# Fitting an antibody to a Se/S carrier protein-like domain

How can antibody loops grip a mostly helical surface where charged and amide side chains lie among leucines, alanines and a tyrosine? The binder must cover nonpolar patches while giving polar groups partners to replace the water they lose. The target here is a putative Se/S carrier protein-like domain-containing protein from *Cryptobacterium curtum*. All structures and binding outcomes are computer predictions, and none comes from an assay.

Target sequence: MSSAGSALHKEHLIVPFDSTTDALALQACAQRYGLVGRLIPIPRTLSAGCGMAWKEPVAHRSLLEATLAAENLEHSAIVQMRLR

Starting antibody Fv: VH: QVQLQQSDAELVKPGASVKISCKASGYTSIPYMMHWVKQKPEQGLEWIGYILTEDGETKYNEKFKGKATLTADKSSSTAYMQLNSLTSEDSAVYFCKMLPLDYWGQGTTLTVSS VL: DIVMTQSQKFMSTSLGNRVSVTCKASQNIISSVAWFQQKPGQSPKTLIYSATKRFSGVPDRFTGSGSGTDFTLTINNVQSEDLAEYFCQQDYQPPETFGGGTKLEIK

Structure prediction before any mutation:
């Protein structure tokens, strides 16, 4: 059971990208699809390498998945994580 | 083909409220946002905000907070915008626009006249 | 707020010509630009989204280009039905904002 308000600011969906091009493409269309997140450095727990990931509130899973599919963006598996 | 049908033109007095509707037809399958845009005659376009029809989440242009209230009825595929405390500055054509599919409604003319 | 500037308010051309409508953003918005056509008394119609992607049913004589802060809508082989006002809009971040419009007249 998530705590009120606090859980939404801490639990996120993380979309790792290998390519800066795909990461920036998501940034460019995010508002159009109703996404409210932002790009972050990929968390080290997900990759030892460099790269960017998109951080989105967990409530937006369907929007995020629809966006990635509609824009044909290449990404690694979406992970749910608690982040600050 | 998706079509957005807006409610008829309104002529109202200052201080009243109106509720403009935008009914979507030919579309049911993916999440979408209904955006609302204001255009005064021979003027530019102003973004009012959107509602995400899946869960009712809204985002407003700060300029229209308190003036506009966005709602949606998912079962009838209809989005609504209520405008409160009307003044002559609210006289405009109001459009709904569906994203990500980029269809526009035909516009609803609101005239606020004393 | 991100300001979208269309520096030319009016443009005039002849049938068959090529015209370019420009739009400048006050900050980098990557490719988050849409272009609309509006004829008198009508609702806007989307021509281009994401700076370069043509909306379904839009003739291929309409093309969008640019990224960052400078964007262009190009109309090749201008037709009489292209008499309209053209607006750019950023959808990079709220509040979404529109350019002031460019009216295209055809001699």
């Amino acid at each position: 059971m998530s705590s009120a308000g606090s859980a939404l600011h801490k639990e996120h969906l993380i979309v790792p990208f290998d390519s800066t091009t795909d990461a920036l493409a998501l940034q460019a269309c995010a508002q159009r699809y109703g996404l409210v997140g932002r790009l972050i450095p990929i968390p080290r727990t997900l990759s030892a390498g460099c790269g960017m990931a998109w951080k989105e509130p967990v409530a937006h899973r369907s929007l995020l998945e629809a966006t990635l599919a509609a824009e044909n963006l290449e990404h690694s598996a979406i992970v749910q994580m608690r982040l600050r | 083909q998706v079509q957005l049908q807006q409610s008829d033109a309104e002529l109202v007095k200052p201080g009243a409220s109106v509720k403009i509707s935008c009914k979507a037809s030919g579309y049911t399958s993916i999440p979408y946002m209904m955006h609302w845009v204001k255009q005064k005659p021979e003027q530019g376009l102003e973004w009012i905000g959107y509602i995400l029809t899946e869960d009712g989440e809204t985002k407003y242009n700060e300029k229209f907070k308190g003036k506009a209230t966005l709602t949606a009825d998912k079962s009838s595929s209809t989005a609504y915008m209520q405008l409160n405390s009307l003044t002559s500055e609210d006289s405009a054509v109001y459009f709904c626009k569906m994203l990500p599919l980029d269809y526009w409604g035909q516009g609803t003319t609101l005239t606020v006249s004393s | 707020d991100i300001v979208m500037t269309q520096s030319q308010k009016f443009m005039s051309t002849s049938l068959g010509n090529r015209v370019s409508v420009t739009c400048k953003a006050s900050q980098n918005i990557i490719s988050s630009v849409a272009w609309f056509q509006q004829k008198p008394g009508q609702s806007p119609k989307t021509l281009i989204y994401s700076a370069t992607k043509r909306f379904s049913g839009v003739p291929d004589r309409f093309t969008g280009s640019g990224s960052g802060t400078d964007f262009t809508l190009t109309i090749n082989n201008v037709q009489s039905e292209d008499l309209a006002e053209y607006f750019c809009q950023q959808d990079y971040q709220p509040p979404e904002t529109f350019g002031g419009g460019t009216k295209l007249e055809i001699k």

HC and LC denote the binder's heavy and light chains, each numbered sequentially rather than by an antibody scheme. Each step mutates the best design so far and is compared with it.

## Step 1

LC S31 grazes target A28. What does S to G at position 31 do?

Computed binding is essentially unchanged, and serine stays. Glycine also grazes A28, suggesting that the hydroxyl contributes little.

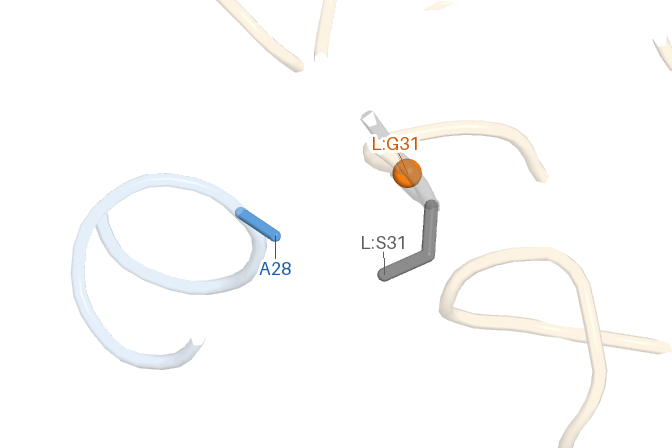
LC S to G at position 31 beside target A28, with the old side chain gray, the new orange and the target blue. The close-ups each come from a single predicted structure, whose polar contacts are dashed; the discussion ignores those that don't recur across predictions.

## Step 2

HC P31 rests on target L63. LC I30 covers target Q27 and A28, LC D91 skims target Q31 and R32, and LC Y92 meets Q27. What follows from HC P to L at position 31 with LC I to E at 30, D to Y at 91 and Y to A at 92?

The variant is predicted to bind more weakly and is dropped. It cannot be placed reliably, so its contacts offer no explanation.

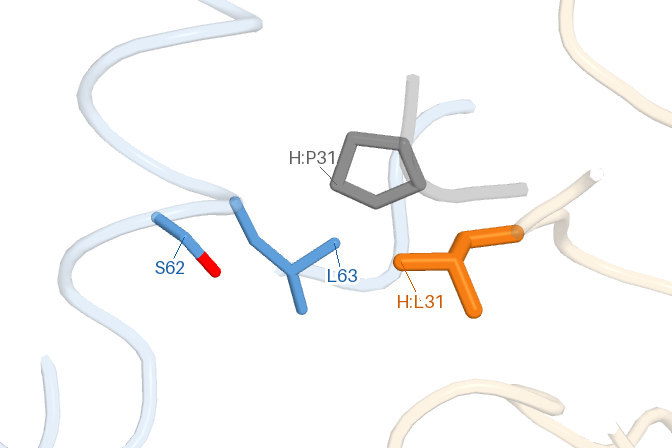
HC P to L at position 31, laid onto the earlier pose, near target S62 and L63.

## Step 3

LC Y92 lies against target Q27. How does Y to F at position 92 fare?

Computed binding goes up, and the mutation is kept. Phenylalanine still covers Q27, although HC E54 loses its hydrogen bond to target S62. The ring probably does the work here, and removing the hydroxyl may lower the cost of burying it.

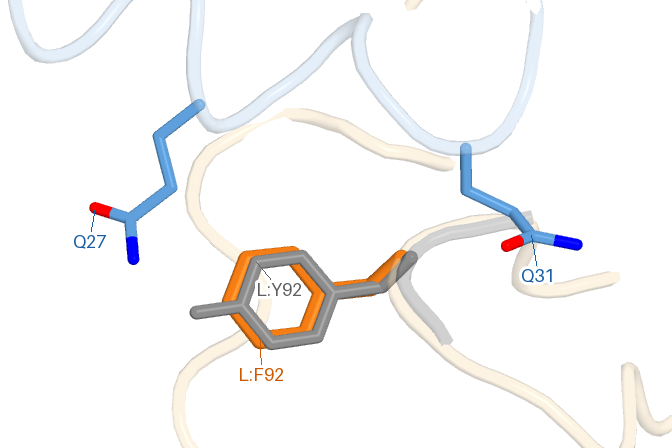
LC Y to F at position 92 with target Q27 and Q31.

## Step 4

HC L99 and LC Y49 flank target R32, HC D102 forms a salt bridge with it, and LC Q93 brushes target Q31. What about HC L to E at position 99 and D to Q at 102, plus LC Y to D at 49 and Q to L at 93?

The set is predicted to impair binding severely and is discarded. No dependable pose emerges. The new acids may be poor substitutes for the arginine's nonpolar cover and original salt bridge.

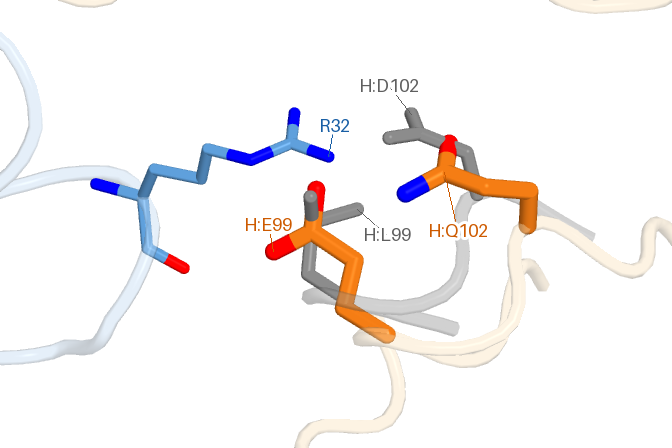
HC L to E at position 99 and D to Q at 102, laid onto the earlier pose, around target R32.

## Step 5

HC M33 spans target R32, Y33 and G34, and HC L99 contacts R32. LC S31 grazes target A28, and LC P94 meets target Q31. How do HC M to T at position 33 and L to I at 99 fare with LC S to T at 31 and P to A at 94?

They are predicted to stabilize the complex, and all are kept. HC T33 hydrogen-bonds to target Y33's backbone, while HC I99 covers both R32 and Y33. HC H35 replaces HC P100 in bonding to R32's backbone. The smaller threonine may allow a closer fit, but no mutation is isolated.

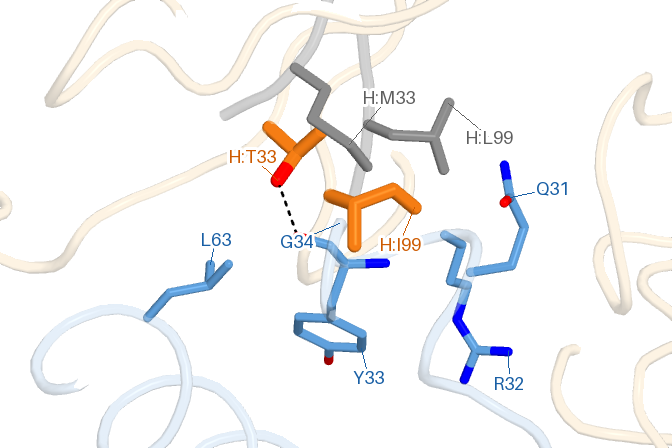
HC M to T at position 33 and L to I at 99, with target Q31 through G34 and L63.

## Step 6

LC I30 covers target Q27 and A28. Does I to L at position 30 matter?

The score scarcely moves, so isoleucine stays. Leucine covers the same residues, suggesting that either branching pattern fits.

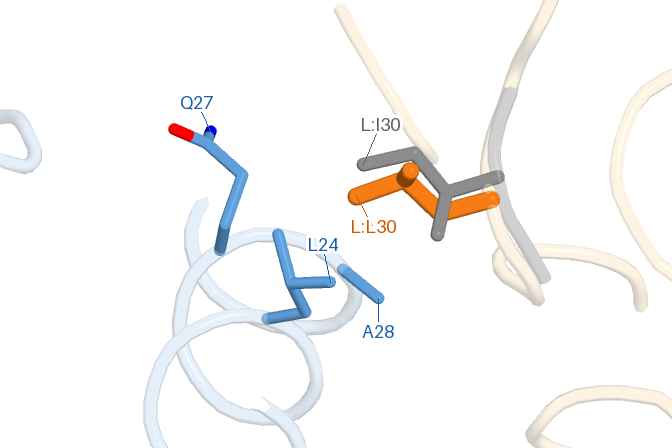
LC I to L at position 30 with target L24, Q27 and A28.

## Step 7

HC I99 contacts target R32 and Y33. What does I to L at position 99 do?

Predicted binding holds steady, and isoleucine remains. Leucine and HC T33 both lose contact with target Y33, but HC P100 regains its bond to R32's backbone, perhaps compensating. Isoleucine alone therefore seems unlikely to explain step 5.

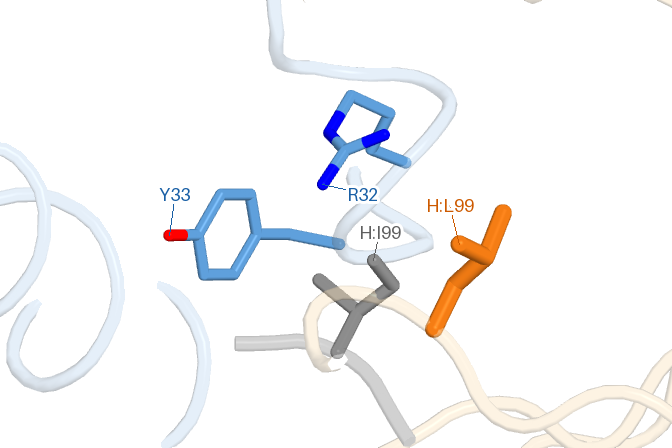
HC I to L at position 99 beside target R32 and Y33.

## Step 8

LC S32 hydrogen-bonds to the backbone of target A28. What happens with S to G at position 32?

The design is predicted to bind more tightly, and glycine is kept. That bond disappears, but LC Y49 now reaches target E71 and LC S50 hydrogen-bonds to it. HC T33 switches its backbone partner from target Y33 to R32. Removing the side chain may let the binder settle more favorably.

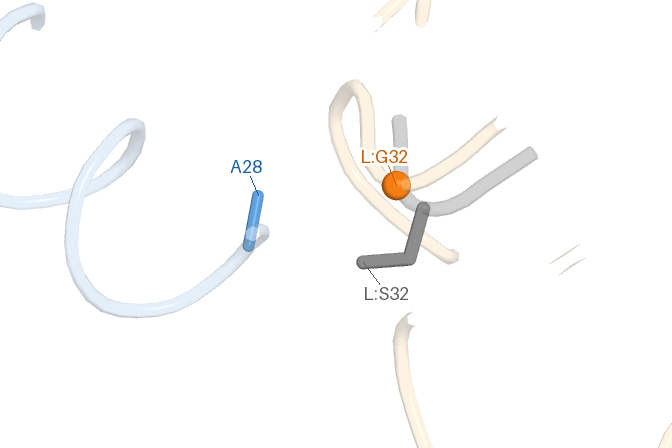
LC S to G at position 32 beside target A28.

## Step 9

HC M34 has no lasting target contact, and HC D55 skims target H60. LC I30 covers target L24, Q27 and A28, while LC Y49 meets target E71. What comes of HC M to I at position 34 and D to N at 55, with LC I to L at 30 and Y to N at 49?

The combination is superior by the score and is carried forward. LC N49 lies against target R32, HC T33 bonds to target Y33's backbone again, and neither new HC residue holds a contact. Leucine made no difference in step 6, so the other mutations are likelier causes.

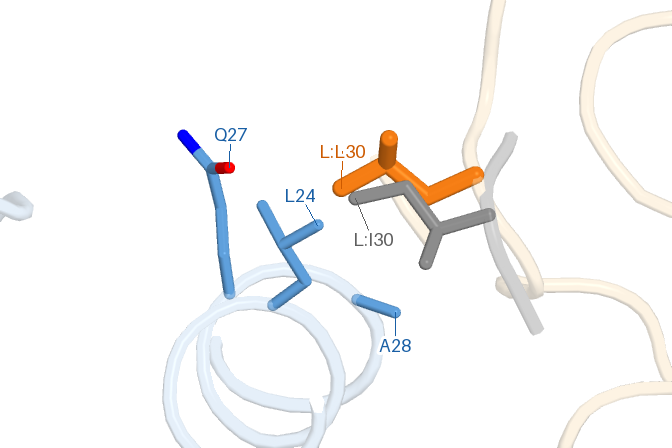
LC I to L at position 30 near target L24, Q27 and A28.

## Step 10

HC Y50 rests on target G34. How does Y to H at position 50 compare?

Computed binding stays about level, and tyrosine is retained. Histidine only brushes target Q31 and G34, so close coverage here seems dispensable.

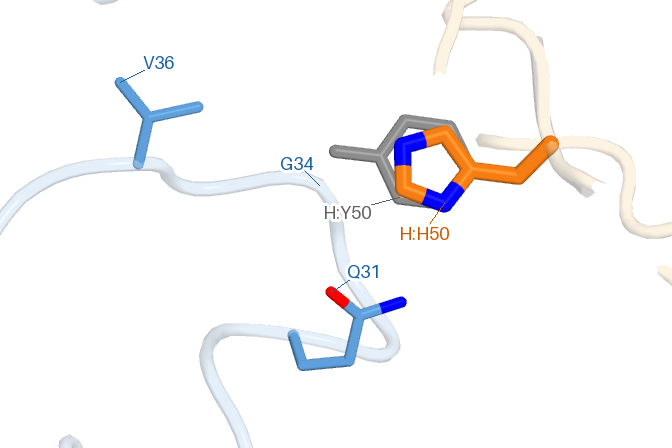
HC Y to H at position 50 with target Q31, G34 and V36.

## Step 11

LC L30 covers target Q27 and A28. What does L to I at position 30 do in this setting?

The two score alike, and leucine stays. Isoleucine also reaches target L24 without evident benefit, consistent with step 6.

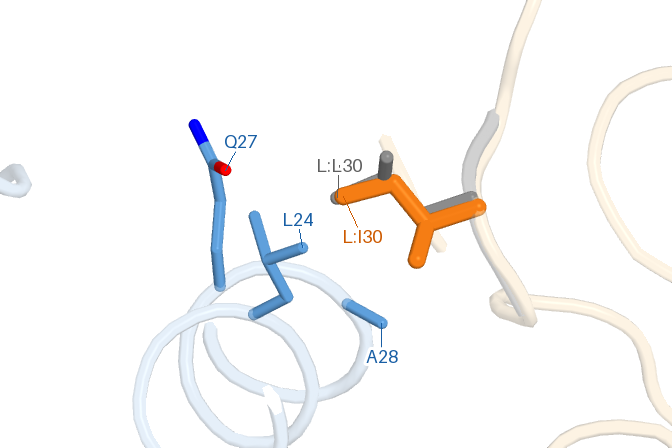
LC L to I at position 30 with target L24, Q27 and A28.

## Step 12

HC E54 skims target S62, and HC E57 hydrogen-bonds to target H60. LC F92 covers target Q27 and A28, while LC E96 both bonds to and leans on target Q31. What about HC E to D at position 54 and E to I at 57, with LC F to R at 92 and E to D at 96?

Computed binding falls sharply, and the set is dropped. The H60 bond vanishes, and LC D96 keeps the Q31 bond without the packing. LC R92 still covers Q27 and A28, but burying its charge may be costly. Any of these could contribute.

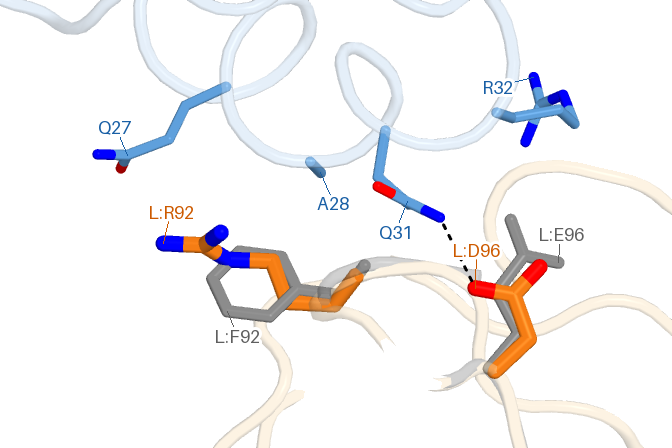
LC F to R at position 92 and E to D at 96, with target Q27, A28, Q31 and R32.

## Step 13

HC I99 covers target R32 and Y33, and LC S50 hydrogen-bonds to R32. LC T31 grazes target A28, and LC F92 covers both it and target Q27. What follows from HC I to P at position 99 with LC T to E at 31, S to L at 50 and F to V at 92?

They are predicted to destabilize the complex greatly, and none is kept. HC P99 loses Y33, LC V92 loses Q27, and LC L50 trades the R32 bond for contact with A28. Reduced coverage and a lost polar partner plausibly add up.

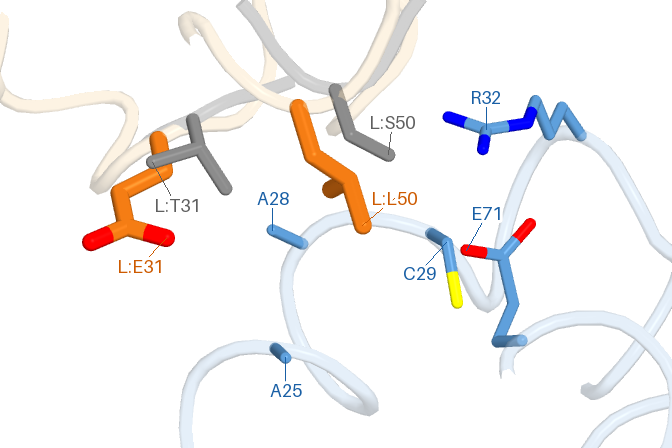
LC S to L at position 50 and T to E at 31, with target A25, A28, C29, R32 and E71.

## Step 14

HC T33 bonds to target Y33's backbone, and HC P100 leans on that residue. HC Y50 meets target G34, and LC S50 bonds to target R32. How do HC T to D at position 33, Y to F at 50 and P to S at 100 fare with LC S to A at 50?

The variant is far inferior by the score and is set aside. Its placement is too uncertain to read contacts. A buried aspartate or a looser loop without proline might be responsible.

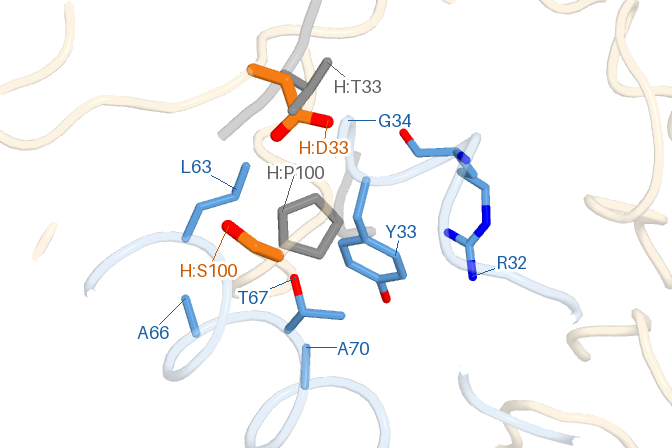
HC T to D at position 33 and P to S at 100, amid target R32, Y33, G34, L63, A66, T67 and A70.

## Step 15

HC T33 bonds to target Y33's backbone, HC Y50 meets target G34, and HC I99 covers target R32 and Y33. LC K53 forms a salt bridge and a backbone hydrogen bond with target E71. What about HC T to I at position 33, Y to R at 50 and I to L at 99, plus LC K to A at 53?

Predicted binding is much weaker, so the set is dropped. HC I33 reaches target L63 but lacks the backbone bond, LC A53 abandons E71, and HC K59 loses its bond to target Q31. These polar losses are likelier causes than leucine, which was neutral in step 7.

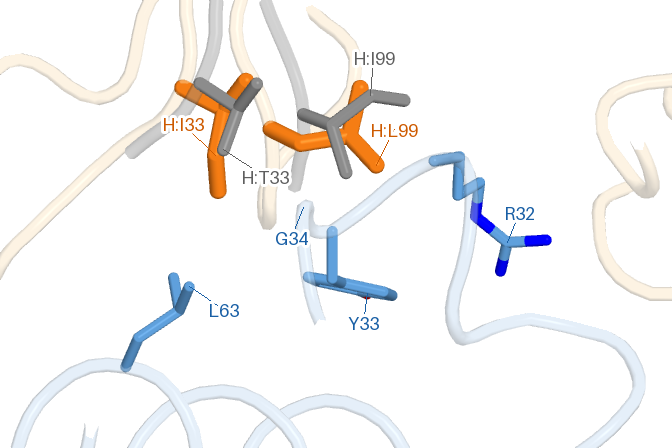
HC T to I at position 33 and I to L at 99, with target R32, Y33, G34 and L63.

## Step 16

HC L52 covers target H60 and L63. HC I30 skims target A66, LC Q93 brushes target Q31, and LC I29 has no lasting contact. What comes of HC I to K at position 30 and L to I at 52, with LC I to V at 29 and Q to A at 93?

Computed binding hardly shifts, and the set is not adopted. HC I52 keeps L63 and exchanges H60 for target G34. The other positions appear peripheral.

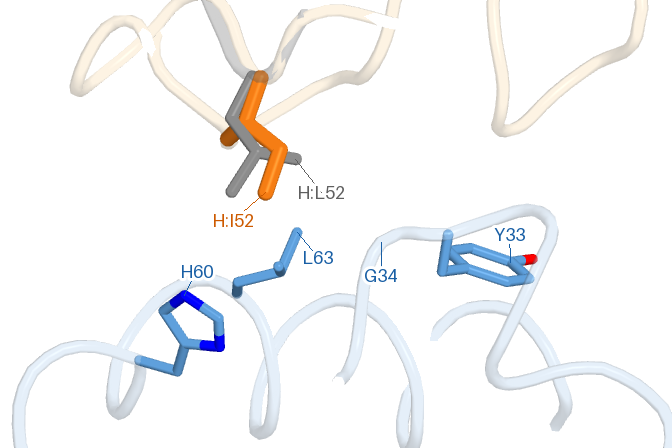
HC L to I at position 52 with target Y33, G34, H60 and L63.

## Step 17

LC D91 lies against target R32 and forms a salt bridge with it. What does D to N at position 91 do?

Predicted binding is about the same, and aspartate stays. LC N91 hydrogen-bonds to R32, and LC N49 gains a bond to it too. Neutral partners can apparently replace this charge pair.

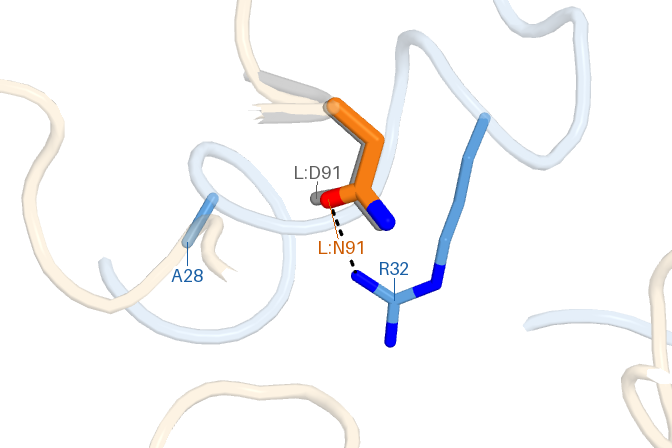
LC D to N at position 91 with target A28 and R32.

## What this target favors

The best design comes from step 9 and combines the mutations of steps 3, 5, 8 and 9. It is predicted to bind far more tightly than the start, with a confidently modelled interface.

Final sequence: VH: QVQLQQSDAELVKPGASVKISCKASGYTSIPYTIHWVKQKPEQGLEWIGYILTENGETKYNEKFKGKATLTADKSSSTAYMQLNSLTSEDSAVYFCKMIPLDYWGQGTTLTVSS VL: DIVMTQSQKFMSTSLGNRVSVTCKASQNILTGVAWFQQKPGQSPKTLINSATKRFSGVPDRFTGSGSGTDFTLTINNVQSEDLAEYFCQQDFQAPETFGGGTKLEIK

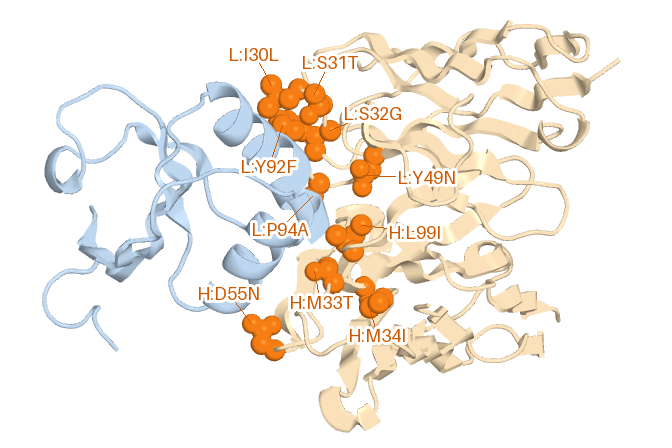
The final complex, with the target pale blue, the binder pale orange and side chains that differ from the start as orange spheres.

The predictions favor surrounding target R32 with both nonpolar cover and polar partners. Isoleucine or leucine at HC 99 supplies cover, LC S50 and aspartate or asparagine at LC 91 meet the side chain, and HC H35 bonds to the backbone. Next door, target Y33 is held by HC P100 and the small, hydrogen-bonding HC T33.

Over target Q27 and A28, the predictions favor phenylalanine over tyrosine at LC 92, either leucine or isoleucine at LC 30, and glycine over serine at LC 32. A branched nonpolar residue at HC 52 covers target L63. Polar anchors complete the interface: LC K53 with target E71, HC E57 with target H60, and LC E96 and HC K59 with target Q31.

The predictions disfavor combinations that remove these anchors, replace the ring at LC 92, or put charge at HC 33 or 99. Those mutations were tested only in groups, so their individual costs remain uncertain.